Student: The target is a methyltransferase from Alphaproteobacteria: MTGQNRSAAVMQRRRVAPDSLDYFPTPPFATRALCEFLSRGAPSLPLADMRVWEPACGELHMARALGEYFGDVRSSDVHRYGDHEVMDFLFFGGREPETDWIITNPPFVLAEHFIQTALTVAKGGVAMLLRGAFLEGQDRYAHLFERTPPDYVLQFTERVVMLEGRLIRAGEVDPFAEKGGTKASSATSYCWFVWLGGGFEWRDTRLRWIAPCRQRLERPGDYPDYAAVAADRPDDGQIDIADILGEAA

The starting binder is a nanobody: EVQLVESGGGVVQPGGSLRLSCAASGFDPRTPRESWVRQAPGKGPEWVSAIFVSSGLTYYADSVKGRFTISRDNSKNTLYLQMNSLRPEDTALYYCAKDSPIGLGKRELISSQGTLVTVSS

How does it sit?

Tutor: The structures and the outcomes, judged at the interface, are computed rather than measured. Numbering runs sequentially along each chain, not by an antibody scheme.

The binder's W47, A50 and Y59 gather around target F91. In CDR1, P32 rests on target Q116, and R33 hydrogen-bonds to the backbone of target L90. In CDR2, F52 lies against target L90 and H113. In CDR3, P101 covers target L119 and T120, L104 nestles by target L196 and its neighbours, and G105 bonds backbone to backbone with target L119 and A122.

Student: What happens with R30N and E108Q in the binder?

Tutor: This mutant scores above the start and becomes the incumbent. R30's hydrogen bond to the backbone of target A142 goes, and N30 only brushes target A142, H143 and R147. Binder D28 gains a salt bridge with R147, perhaps because a competing positive charge has left. Position 108 has no lasting contact either way, but the two changes cannot be credited separately.

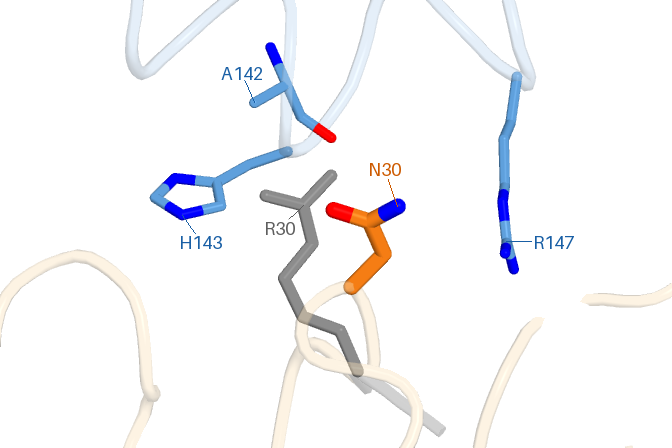
R30N by target A142, H143 and R147, with the old binder laid onto the new pose, the old side chain gray, the new orange and target residues blue. Only one of the repeated predictions is pictured each time, with dashes for its possible hydrogen bonds; the text goes by what most predictions agree on, which may be fewer bonds.

Student: And N30H with F52S?

Tutor: It scores far below the incumbent, with no reliable placement on the target. Serine probably cannot replace the ring that F52 lays against target L90 and H113, though histidine at 30 may contribute.

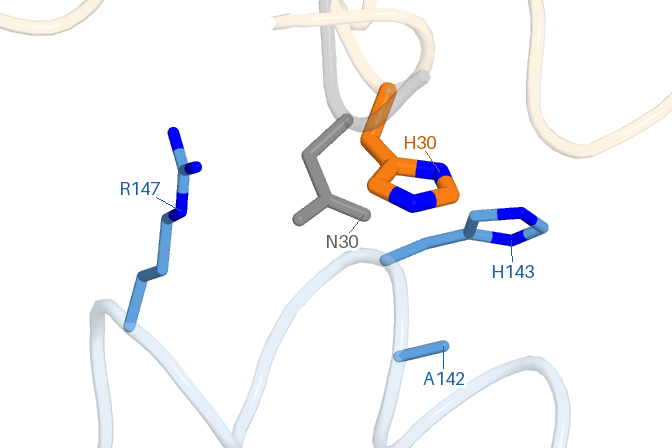
N30H laid onto the earlier pose, by target A142, H143 and R147.

Student: What about G56R and L57V in CDR2?

Tutor: That pair scores below the incumbent. R56 grazes target R6, where glycine has no stable contact. V57 settles against target L110 and H113, which leucine only skims. Bringing two arginines together may outweigh that closer packing.

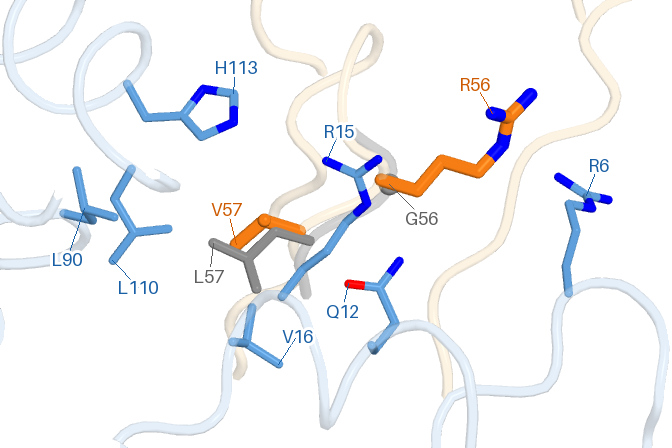
L57V and G56R, with target R6, L90, L110 and H113.

Student: How do N30D and L57F fare?

Tutor: They score far below the incumbent, and the binding position is uncertain. Both original residues touch the target only lightly, so their contacts don't explain so large a drop.

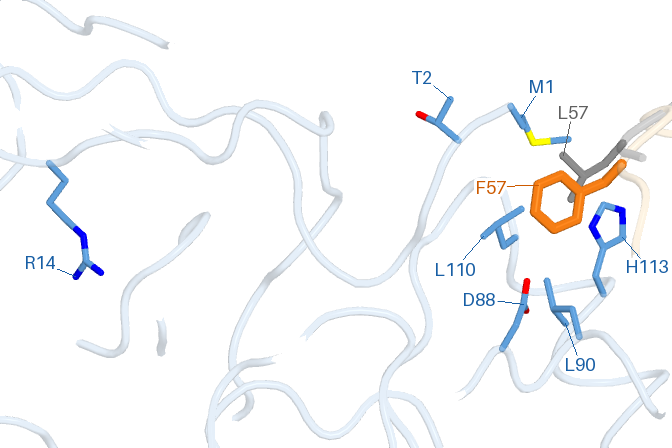
L57F, with target D88, L90, L110 and H113.

Student: Suppose two prolines change, P32I and P101L?

Tutor: The mutant scores below the incumbent. I32 still meets target Q116, while L101 keeps target L119 and T120 but loses F200. Binder D28 loses its salt bridge, although R33 gains a hydrogen bond to target T117 and L104 gains packing against target L119. Proline restricts the backbone, so the loops may hold their shape less well.

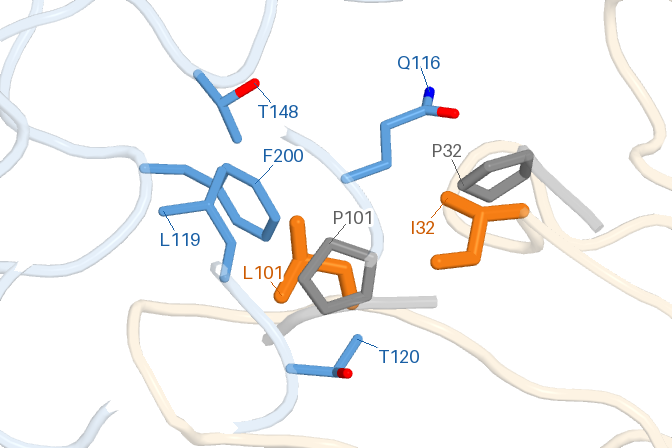
P101L and P32I, with target Q116, L119, T120 and F200.

Student: F52T with S100K?

Tutor: This one scores far below the incumbent and finds no dependable pose. Again a small polar residue replaces F52, suggesting that the ring matters. However, lysine also adds length and charge where S100 just reaches target T120.

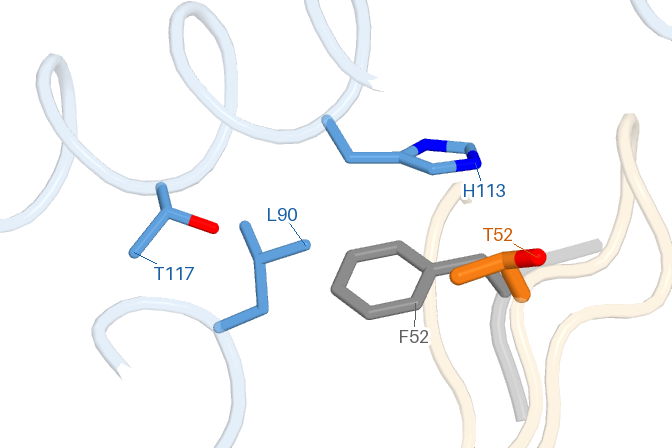
F52T laid onto the earlier pose, by target L90, H113 and T117.

Student: What do L57Y and I102L do?

Tutor: Together they score far below the incumbent. Y57 presses on target L110, replacing leucine's light contacts, while residue 102 still grazes target F200. Binder A50 loses its packing against target F91, so the bulkier tyrosine may disturb the neighbouring hydrophobic patch.

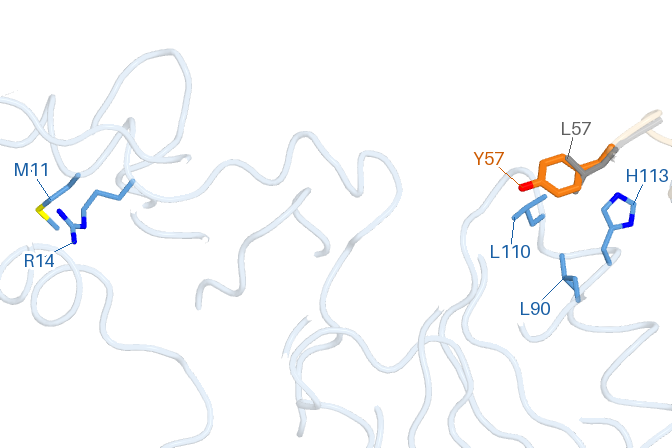
L57Y, with target L90, L110 and H113.

Student: And R33M with P101L?

Tutor: It scores far below the incumbent, without a trustworthy pose. Methionine cannot reproduce arginine's side-chain hydrogen bonding, which may cost the link to target L90. Leucine also removes the rigid ring lying against target L119, T120 and F200.

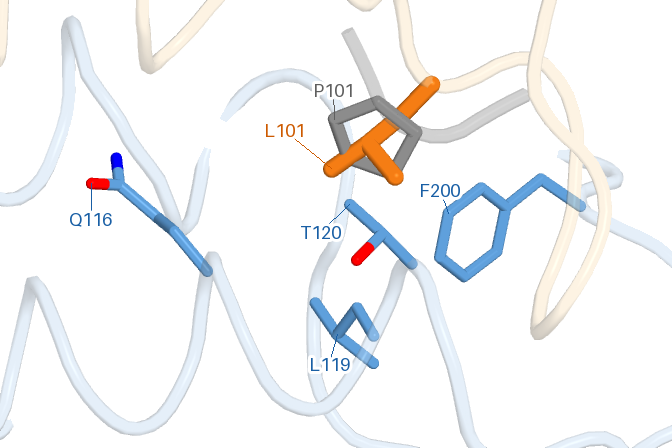
P101L, with target Q116, L119, T120 and F200.

Student: How about D28Y and G105L?

Tutor: The pair scores far below the incumbent and cannot be placed with confidence. Tyrosine lacks the charge for D28's bridge to target R147. G105 brings its backbone right up to target L119 and A122, an approach that a side chain could obstruct.

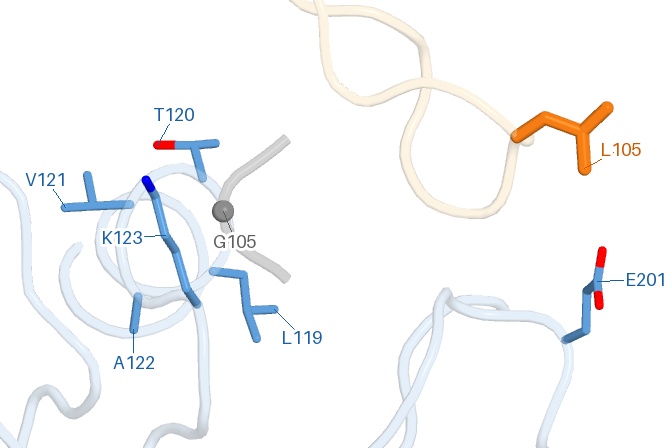
G105L laid onto the earlier pose, by target L119, T120 and A122.

Student: What comes of R33V with G105Y?

Tutor: This too scores far below the incumbent, with no settled pose. Both original residues hydrogen-bond to the target's backbone. Valine lacks arginine's reach and donor groups, and tyrosine probably needs more room than glycine's site offers.

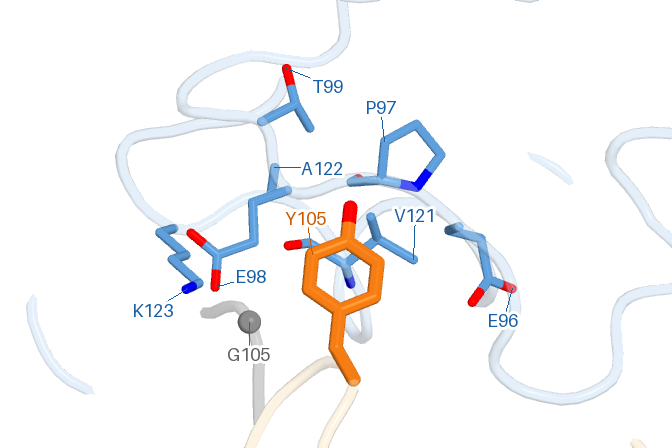
G105Y laid onto the earlier pose, by target E96, V121, A122 and K123.

Student: And S54K with S100L?

Tutor: They score far below the incumbent. Where S54 rests on target H143, K54 forms a salt bridge with target E112 but also approaches the positive R140. Residue 100 shifts its faint contact from target T120 to R147, and binder D28 loses its bridge. Repulsion may offset the new ion pair, and added packing by binder N30 and L104 does not compensate.

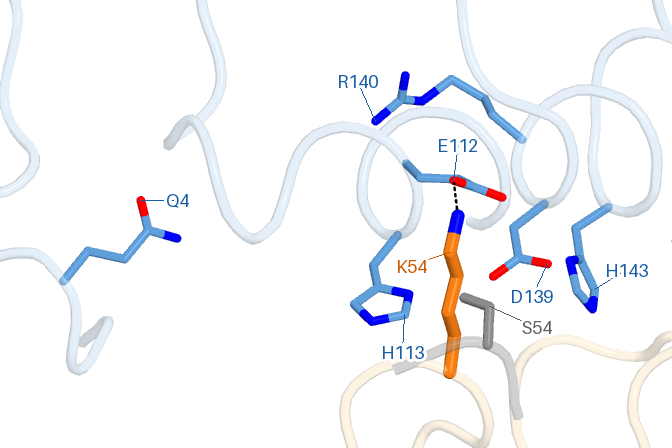
S54K, with target E112, R140 and H143.

Student: S55H together with G105L?

Tutor: That mutant scores far below the incumbent, and its placement is unresolved. Histidine may disrupt S55's hydrogen bond to target H113. Still, bulky replacements of G105 have failed alongside different partners, which points toward a need for glycine without isolating it.

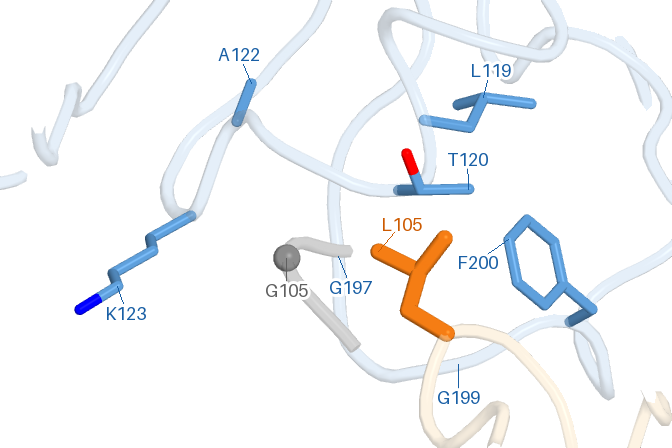
G105L laid onto the earlier pose, by target L119, A122, K123 and F200.

Student: What about P32F and I102V?

Tutor: This mutant scores above the incumbent and replaces it, so both changes carry forward. F32 keeps proline's contact with target Q116 and extends across T117 and T120, while V102, like isoleucine, only skims target F200. A broad ring covering more of the helix is the likely benefit, though valine may help. D28's salt bridge disappears, so it seems dispensable here.

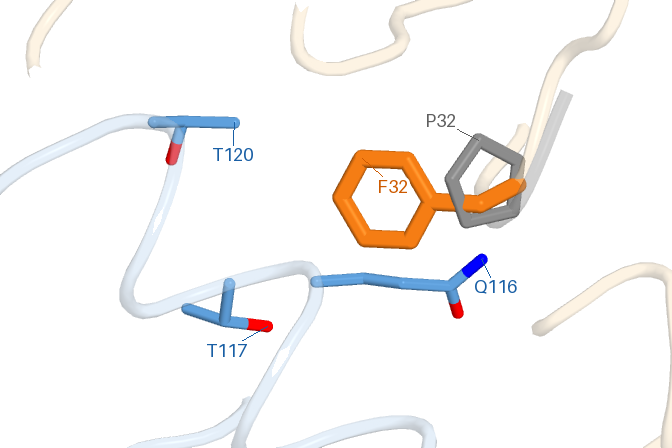
P32F, with target Q116, T117 and T120.

Student: How do R33K and P101G compare?

Tutor: They score far below the new incumbent. R33 by now touches the target only lightly, as does lysine. Glycine gives up P101's packing against target L119 and T120, and binder R107 loses a hydrogen bond to T120. Less nonpolar surface and a looser CDR3 could both matter.

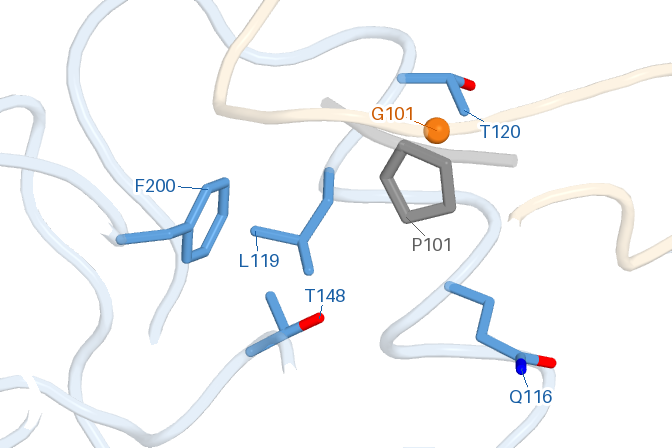
P101G, with target Q116, L119, T120 and F200.

Student: And F52R with G103Y?

Tutor: The result scores far below the incumbent, with no convincing pose. Arginine puts a charge where F52 meets target L90 and H113, and tyrosine adds bulk where G103 brushes target L119 and F200. Either could spoil the fit.

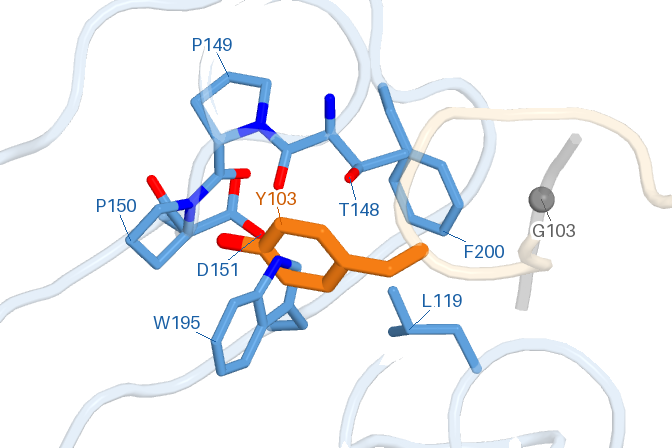
G103Y laid onto the earlier pose, by target L119, W195 and F200.

Student: What happens with Y59H and L104R?

Tutor: It scores far below the incumbent. H59 retains the packing against target L90 and F91 and adds a hydrogen bond to D88. R104 trades leucine's fit against target K123, G125, L196 and G197 for a salt bridge with D151 and hydrogen bonds to the P149 and L196 backbones. Binder R107 loses its bond to target T120. The new polar links apparently do not repay those losses.

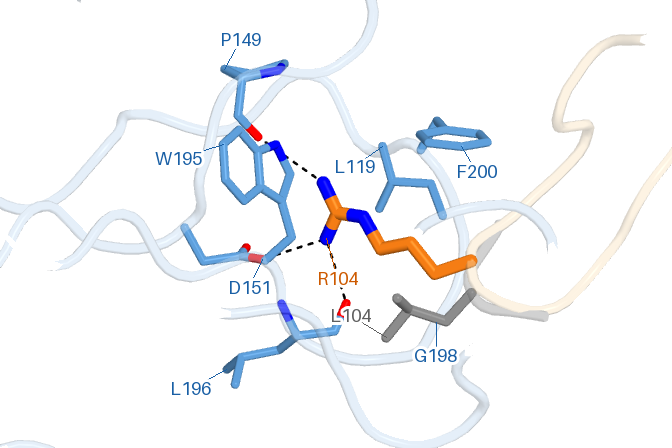
L104R, with target P149, D151 and L196.

Student: And V102L with K106Y?

Tutor: This pair scores below the incumbent. Both positions keep their glancing contacts, 102 with target F200 and 106 with target L119 and T120. Binder L104 gains packing against L119, but R107 again loses its hydrogen bond to T120, which may explain the decline.

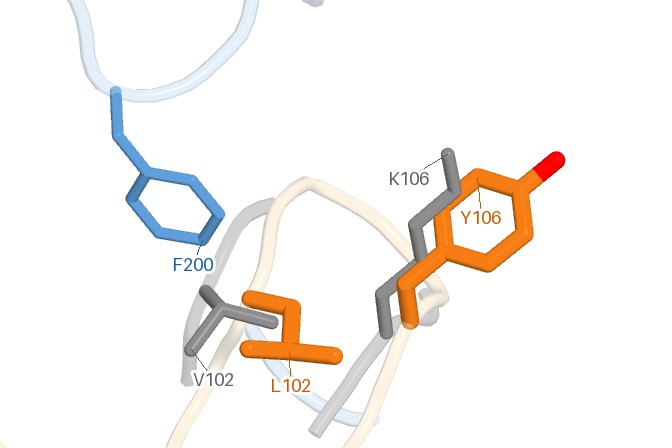
K106Y and V102L, with target F200.

Student: Which design comes out best overall?

Tutor: The one carrying R30N, P32F, I102V and E108Q: EVQLVESGGGVVQPGGSLRLSCAASGFDPNTFRESWVRQAPGKGPEWVSAIFVSSGLTYYADSVKGRFTISRDNSKNTLYLQMNSLRPEDTALYYCAKDSPVGLGKRQLISSQGTLVTVSS

It scores far above the start, and its predicted interface is moderately confident.

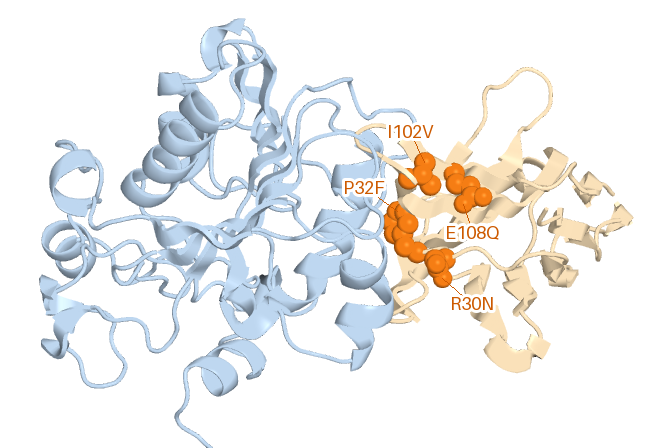
The whole final complex, with the target pale blue, the binder pale orange and side chains that differ from the start as orange spheres.

Student: So what does this target want from a binder?

Tutor: The predictions favor nonpolar cover along the target helix from H113 to T120, with aromatic rings at binder positions 32 and 52 and proline at 101. They favor keeping W47, A50 and Y59 around target F91, leucine at 104 against target L196, and glycine at 105 for backbone pairing. Small serines at 54 and 55 suit target H143 and H113, while binder R107 links to target E96 and T120.

They disfavor bulk at 105, aromatics at 57, small polar residues at 52, and positive charges at 52, 54 or 104, even when a new salt bridge appears. Because the changes come in pairs, each preference is an inference, but preserving close packing and backbone hydrogen bonds looks the better route to stronger predicted binding.